How does a helical binder grip a site that mixes greasy side chains with charged groups and bare loop backbone? Covering hydrocarbon is generally favorable, but a polar group that loses its water needs a new partner. Our target, a polyketide cyclase/dehydrase from Methanobacteriaceae, poses this problem to a 91-residue minibinder.

Target sequence: MVNINEGAPVLAKAEIEINAYPDKVWSIITDIESWPQWNPDIKEVTLHGDLKPGTHFQWKAGPGKISSVLQNVEPPTLIAWTGKTMGINAIHVWKIETIDGKTIARSEESWDGLLSRAMHGRLQKMLEESLNSGLKYLKIEAEQ

Starting binder: SKYEEAKELAEELIELFKKTLEKKNMTKKQEKIVKKTYKFLKKIYKKDLKVVKKEIEEGKLTDKLLKKHKEEFRDVVEDLIDIMKDYIENN

Computed backbone of the complex, before any changes:
Amino acid sequence: MVNINEGAPVLAKAEIEINAYPDKVWSIITDIESWPQWNPDIKEVTLHGDLKPGTHFQWKAGPGKISSVLQNVEPPTLIAWTGKTMGINAIHVWKIETIDGKTIARSEESWDGLLSRAMHGRLQKMLEESLNSGLKYLKIEAEQ
Amino acid sequence: SKYEEAKELAEELIELFKKTLEKKNMTKKQEKIVKKTYKFLKKIYKKDLKVVKKEIEEGKLTDKLLKKHKEEFRDVVEDLIDIMKDYIENN
């Protein structure tokens, strides 16, 4: 089980309540090649295999390509992956919980690497905005 | 020295950026963006070398950590080259 790097220079955690069953939220998060359909910040997604640990995928959420590897796929509650781009080493963890009949989606991400250390102040705000935007788009998609 | 090793690789990678993009026919707008990106790359280079120097002074720079510095800077340079090529080709 992989966790975000709590010692990373850039690190954020966010959550949102979603009025949808956890299985629906899970199906949206884990349909990786469909991410551009509901998240306008994501482009060009290619998954190279089955949805399981060790599977690679490439995608864009900015000007550069991101190379990612799935680390955990634990239906319907946990998916995690690594990412490498622009000298950033990322770990991204999604958690889905049911609390008092309500679905809570949590997104946690850490950025290590040269660019993260060199520009941590600017990148911290970017990461926070990215996680919150992603959660909002997920909520909109799941509640339709 | 480990510092000179990191410096030499970084300078080779910066030269690769410059040579790769100088071969492109560019508009004035495209040239401005490429020059701005080059300045950004040099800023990152200087910051990384300061970190390497500090790690040497503190006795913390292992061979593994030096390799990590080199790989991360290479990733920045190679990704920026690809981004600039794509920008020039599509604009």

All structures and binding effects here are computed, not measured. Each variant mutates the incumbent, the best binder so far.

Initially, the binder's helix 2 lies against target Leu114, Leu115, Ala118 and Met119. Helix 3 also meets target Leu114 and extends to the loops carrying target Met86 and Pro63.

## Variant 1: positions 52 and 73

Once V52I+F73M is in the sequence, predicted affinity is far lower. Binder Phe73 originally rests against target Leu114, while binder Val52 has no steady partner. The variant cannot be placed reliably on the target, and neither mutation can be blamed alone.

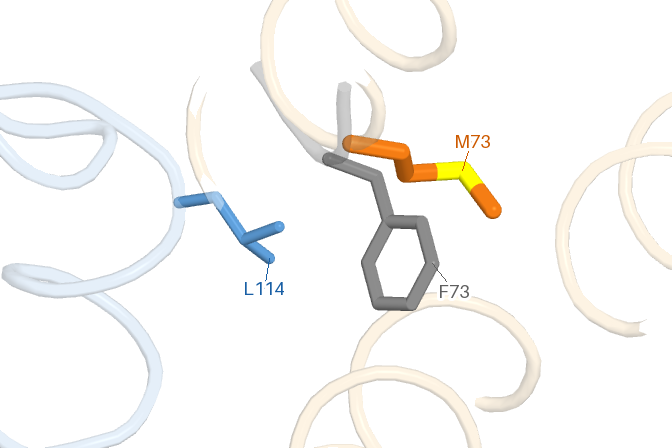
F73M near target Leu114, overlaid on the earlier pose, with the old side chain gray, the new orange and the target blue. Here and below, any dashes link polar atoms that lie close in one sampled model; some don't hold up in repeat predictions, and the text doesn't count them.

## Variant 2: positions 80 and 83

L80I+I83L on the binder takes predicted binding down. Binder residue 80 nearly loses target Met86, and residue 83 keeps target Pro63 but releases Gly64. Binder Glu72 also loses two hydrogen bonds. Both mutations only move a branch point, suggesting that shape matters alongside hydrophobicity.

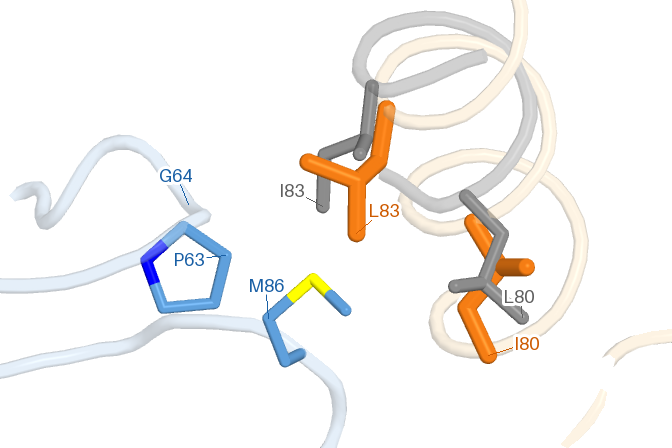
L80I+I83L with target Pro63, Gly64 and Met86.

## Variant 3: positions 44 and 73

In the I44Y+F73M variant, the binder's modelled hold is far weaker. Binder Ile44 previously covers target Leu114 and Leu115; now no dependable complex emerges. Tyrosine may crowd those leucines, but its effect is not isolated.

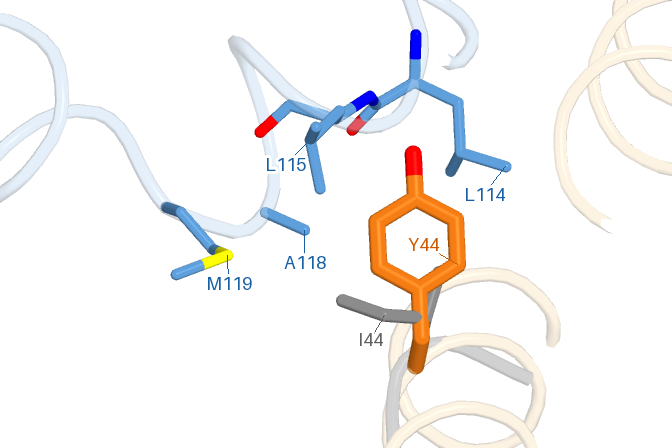
I44Y overlaid on the earlier pose, with target Leu114, Leu115, Ala118 and Met119.

## Variant 4: positions 72 and 83

With E72M+I83F in place, expected affinity falls sharply, and the binder's placement is uncertain. In the incumbent, binder Glu72 hydrogen-bonds to target Asn89 and the Leu114 backbone and pairs with target Arg117. Methionine cannot reproduce this polar network, although the new ring at 83 may also contribute.

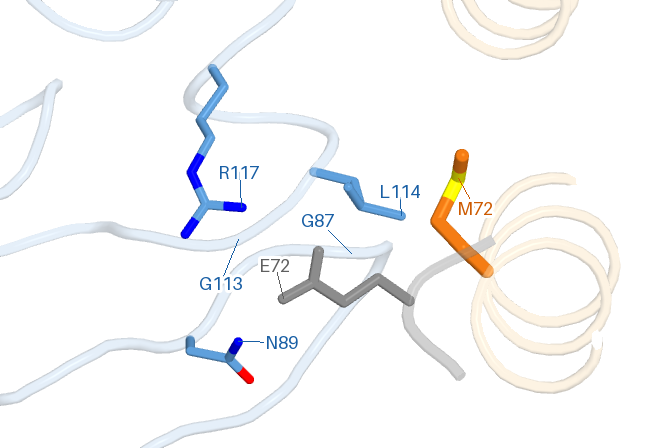
E72M with target Asn89, Leu114 and Arg117.

## Variant 5: positions 24 and 73

K24E+F73M brings predicted binding up, making this the new incumbent. Binder Met73 touches target Leu114 as phenylalanine did, while binder loop residue 24 remains without steady contact. Helix 2 engages further: its Ile44 reaches target Ala118, Tyr45 meets target Leu114, and Asp48 forms a salt bridge with target Arg117.

Methionine is therefore acceptable at 73, which points to its companion mutations, or those combinations, in variants 1 and 3. Neither mutation here earns sole credit.

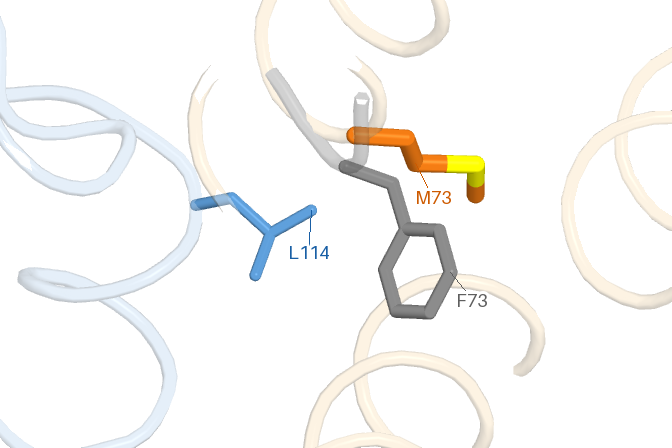
F73M beside target Leu114.

## Variant 6: positions 40 and 76

In the F40I+V76N variant, the computed grip is far weaker, with no trustworthy arrangement to inspect. Beforehand, binder Phe40 covers target Leu115 and Met119, and binder Val76 grazes target Met86, Gly87 and Leu114. Removing the ring or placing an amide in greasy surroundings could each be costly.

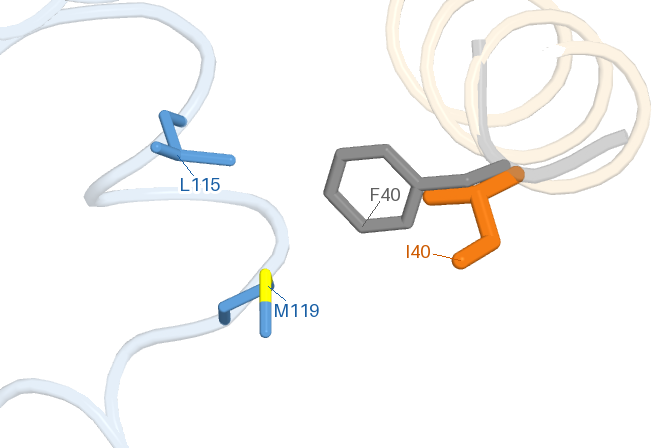
F40I overlaid on the earlier pose, with target Leu115 and Met119.

## Variant 7: position 69

Once H69Y is in the sequence, predicted affinity is about unchanged. Tyrosine leans on target Arg117, which histidine only brushes, but binder Glu72 now sits near the like-charged target Asp112. Gains and costs may cancel, and the incumbent stays.

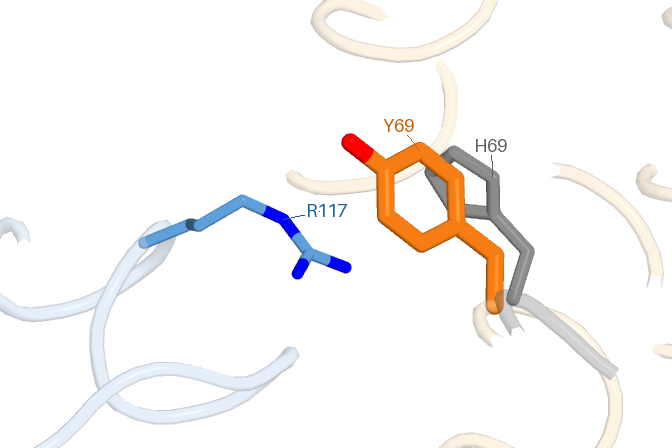
H69Y beside target Arg117.

## Variant 8: positions 73 and 83

M73V+I83E sends predicted binding far down, leaving no reliable complex. Valine may be too short to replace methionine against target Leu114. Glutamate brings a charge to where isoleucine meets target Pro63 and Gly64, neither of which offers a countercharge.

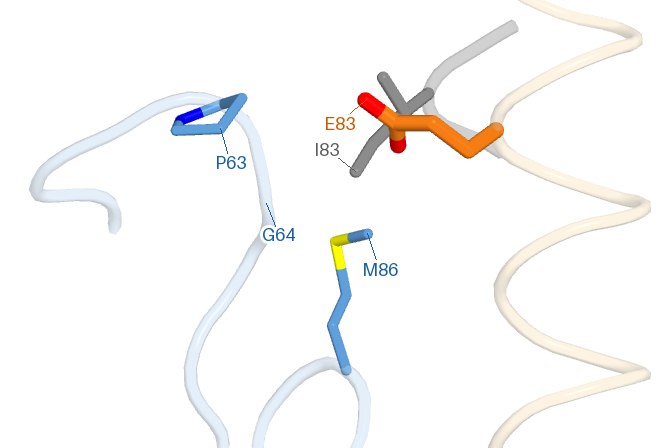
I83E with target Pro63, Gly64 and Met86.

## Variant 9: position 83

In the I83Y variant, the modelled hold is weaker. Tyrosine keeps target Pro63 and reaches Met86, but gives up Gly64. This single mutation suggests that compact isoleucine fits the proline-glycine loop better than a large ring.

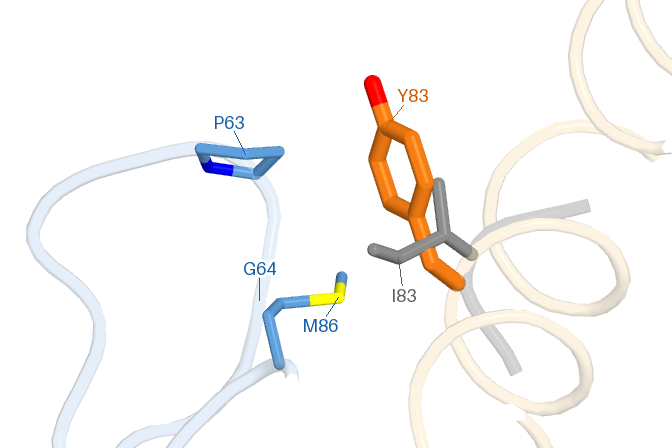
I83Y with target Pro63, Gly64 and Met86.

## Variant 10: positions 71 and 72

With E71W+E72T in place, expected affinity is far lower, and the docking is unresolved. Tryptophan cannot keep binder Glu71's salt bridge to target Lys84. Threonine probably lacks the reach for binder Glu72's hydrogen bonds, so two polar attachments are at risk together.

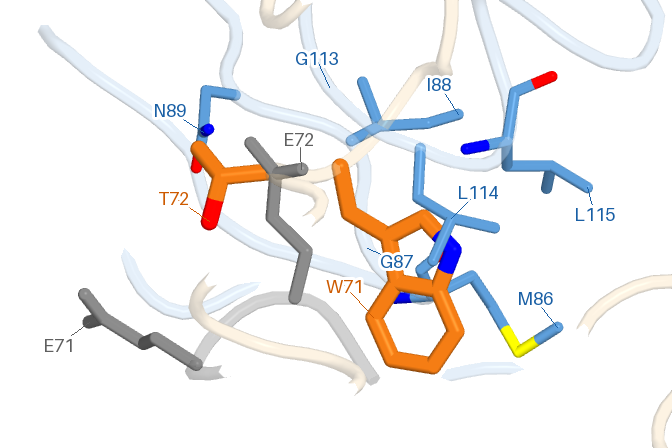
E71W+E72T overlaid on the earlier pose, with target Gly87, Asn89, Gly113 and Leu114.

## Variant 11: positions 72 and 73

E72V+M73V takes computed binding steeply down. Both original side chains contact target Leu114, and the glutamate also bonds to its backbone. Valines are shorter and offer no side-chain hydrogen bonds, a plausible explanation, though the variant yields no credible geometry to check.

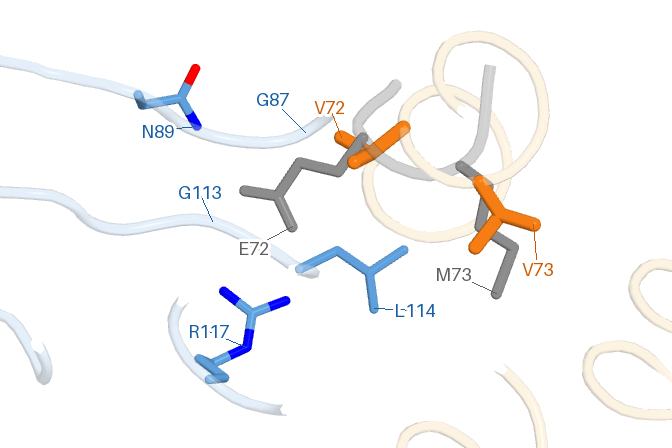
E72V+M73V with target Asn89, Leu114 and Arg117.

## Variant 12: position 79

In the D79N variant, the predicted hold is far weaker, and the binder finds no settled position. Binder Asp79 ordinarily lies against target Met86 and hydrogen-bonds to its backbone. Asparagine preserves the size but removes the charge, which might weaken that attachment.

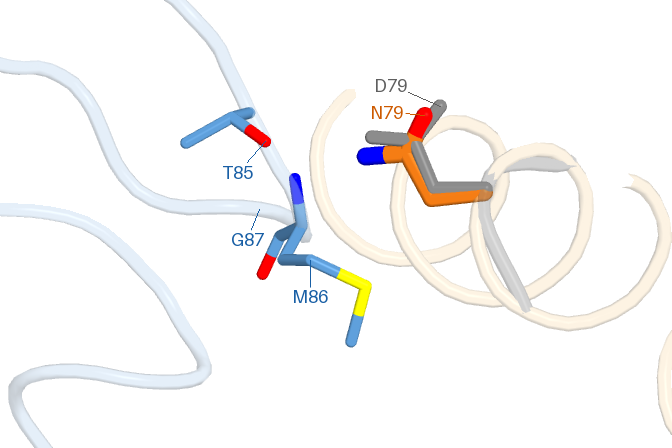
D79N overlaid on the earlier pose, with target Thr85, Met86 and Gly87.

## Variant 13: positions 79 and 80

Once D79N+L80Y is in the sequence, predicted affinity is lower than the incumbent's. Both residues still touch target Met86, and binder Asn79 keeps the backbone hydrogen bond, so variant 12 cannot mean that asparagine is unable to form it. Farther away, binder Lys68 loses target Asp112 and binder Glu72 loses target Asn89. The contacts do not settle why adding L80Y softens the decline.

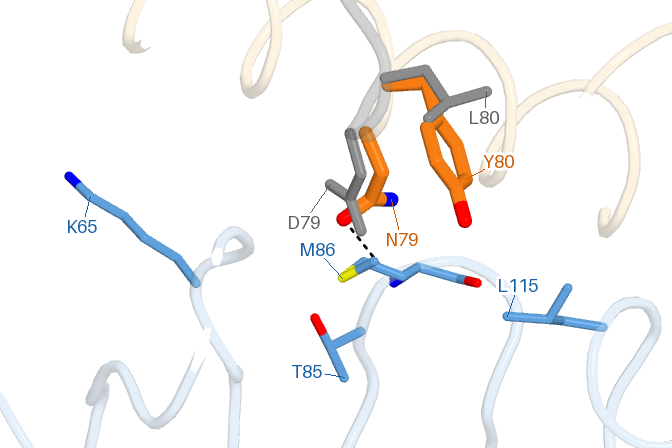
D79N+L80Y with target Lys65, Thr85, Met86 and Leu115.

## Variant 14: positions 72 and 83

E72I+I83L drives modelled binding far down, without a dependable structure. Isoleucine cannot supply glutamate's bonds to target Asn89, Leu114 and Arg117, and leucine at 83 already accompanies the loss of target Gly64 in variant 2. Either could contribute.

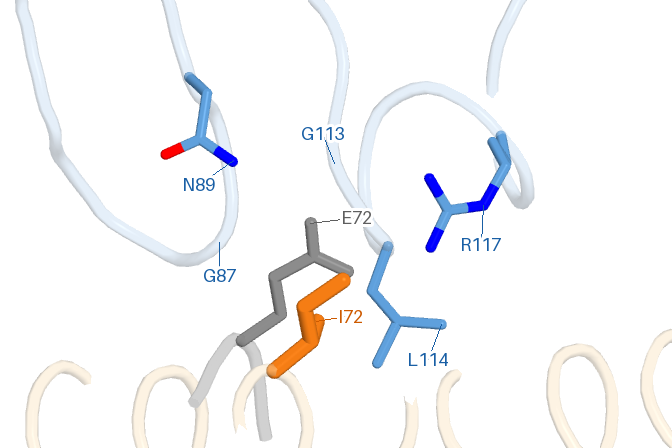
E72I with target Asn89, Leu114 and Arg117.

## Variant 15: positions 76 and 86

In the V76L+D86N variant, the predicted hold is stronger, and both mutations join the incumbent. Where valine only grazes the surface, binder Leu76 settles against target Met86 and Leu114, linking the site's two hydrophobic patches. Binder residue 86 has no steady contact before or after. Better filling by leucine is the likelier cause, though it is not tested alone.

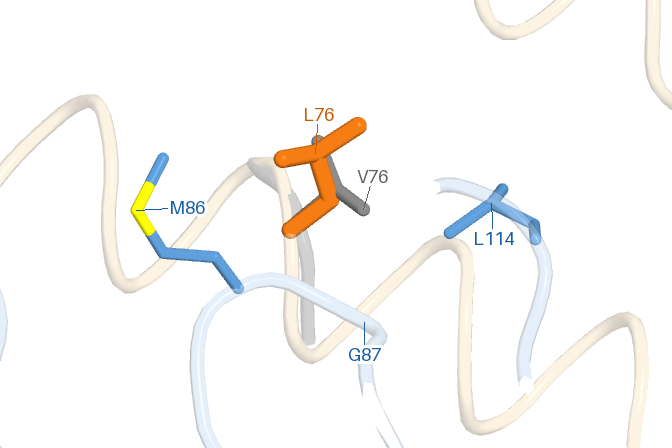
V76L with target Met86, Gly87 and Leu114.

## Variant 16: positions 48 and 69

With D48F+H69N in place, computed affinity is lower. Binder Asn69 preserves the hydrogen bond that histidine now makes to target Arg117. Binder Phe48 still touches target Leu114 but forfeits the Arg117 salt bridge, while binder Phe40 and Ile44 lose packing. The ring may unsettle helix 2.

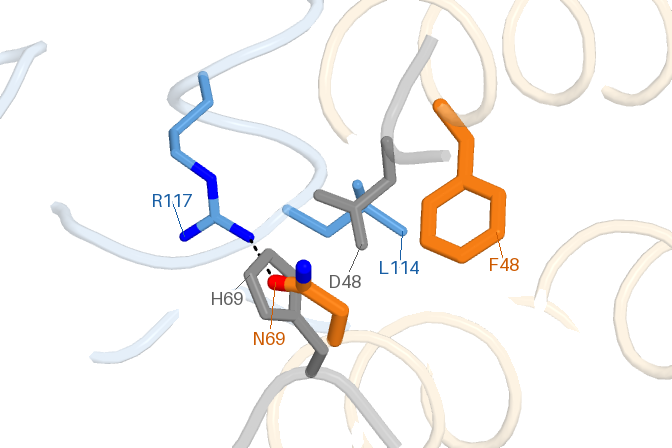
D48F+H69N with target Leu114 and Arg117.

## Variant 17: positions 47 and 75

K47F+D75Y takes predicted binding far down. Both rings find partners: binder Phe47 adds target Leu114 and Arg117, and binder Tyr75 turns a glancing contact into packing and a backbone hydrogen bond at target Thr85. However, lysine's bond to the target Ala118 backbone disappears, along with binder Asp48's salt bridge and some helix 2 packing. The new contacts apparently fail to repay those losses.

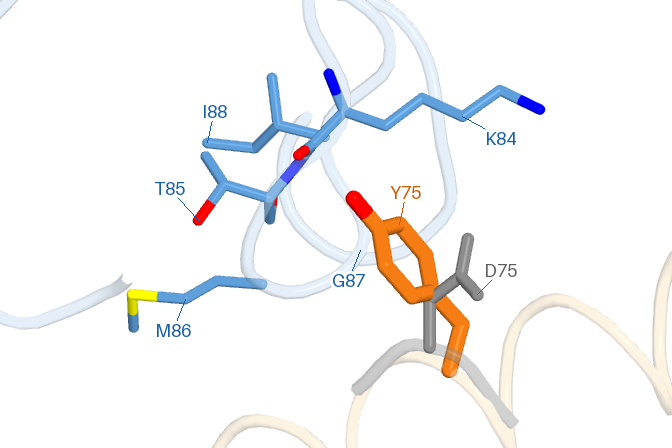
D75Y with target Lys84, Thr85 and Gly87.

## Variant 18: positions 40 and 76

In the F40L+L76I variant, the modelled grip is weaker. Binder Ile76 retains target Met86 and Leu114 and adds Gly87, whereas binder Leu40 loses target Leu115 and scarcely reaches Met119. That suggests the missing ring matters, although binder Ile44, Tyr45 and His69 also lose contacts.

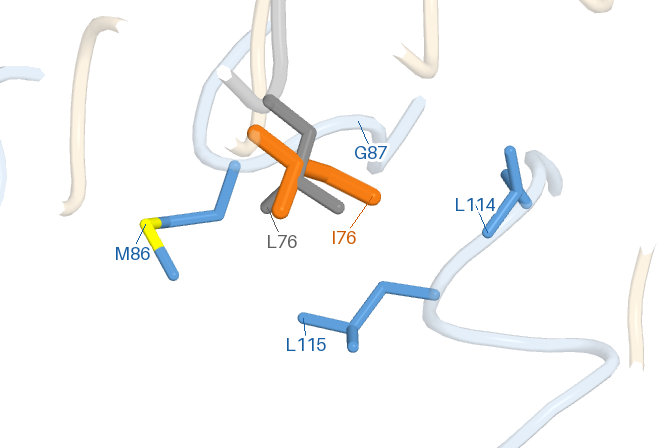
L76I with target Met86, Gly87, Leu114 and Leu115.

## Variant 19: position 48

Once D48M is in the sequence, predicted affinity is higher, and the mutation is kept. Methionine surrenders the salt bridge to target Arg117 but covers Leu115 as well as Leu114. Binder Val51 gains target Leu114 and Arg117, and binder Lys47 gains target Met119, while binder Phe40 and Ile44 give up leucine contacts.

The salt bridge is thus dispensable, and its loss alone is unlikely to explain variants 16 and 17. A flexible hydrophobic chain appears to suit this position.

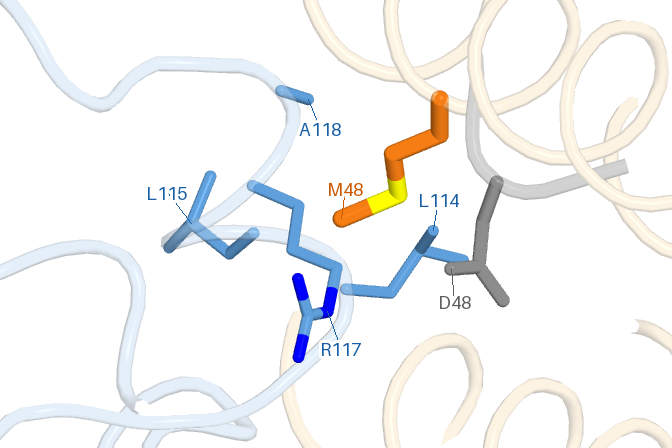
D48M with target Leu114, Leu115, Arg117 and Ala118.

## The resulting design

The best design carries K24E+D48M+F73M+V76L+D86N. It is predicted to bind far better than the start, with a confidently modelled interface.

Final binder: SKYEEAKELAEELIELFKKTLEKENMTKKQEKIVKKTYKFLKKIYKKMLKVVKKEIEEGKLTDKLLKKHKEEMRDLVEDLIDIMKNYIENN

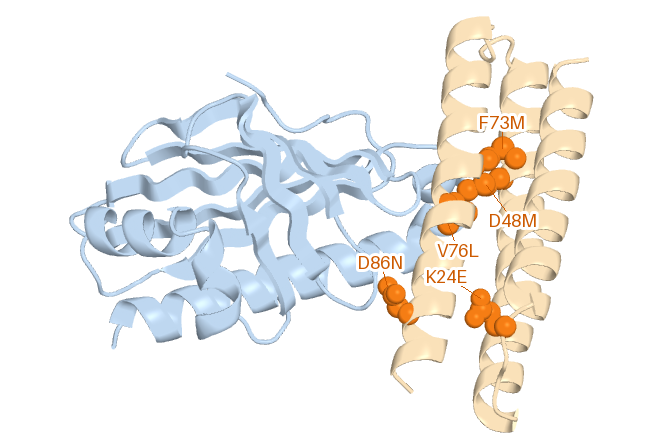
The final complex, with the target pale blue, the binder pale orange and the mutated side chains as orange spheres.

## What this target wants

The predictions favor hydrophobic enclosure of target Leu114, here by binder Met48, Val51, Val52, His69 and Met73. They also favor leucine at binder position 76 against target Met86, phenylalanine at 40 against target Met119 and Arg122, and isoleucine at 83 against target Pro63 and Gly64. Among the retained mutations, only D48M has an isolated benefit.

For the polar surface, they favor binder Glu72 bonding to target Asn89 and the Leu114 backbone, binder Asp79 at the target Met86 backbone, and binder Lys68 opposite target Asp112. Every replacement of Glu72 fares far worse, though always alongside another mutation.

The predictions argue against neutralizing binder positions 72 or 79 and against tyrosine at 83. More tentatively, from paired mutations, they discourage smaller side chains at 40 or 73, a polar one at 76, and aromatic rings at 47, 48 or 75.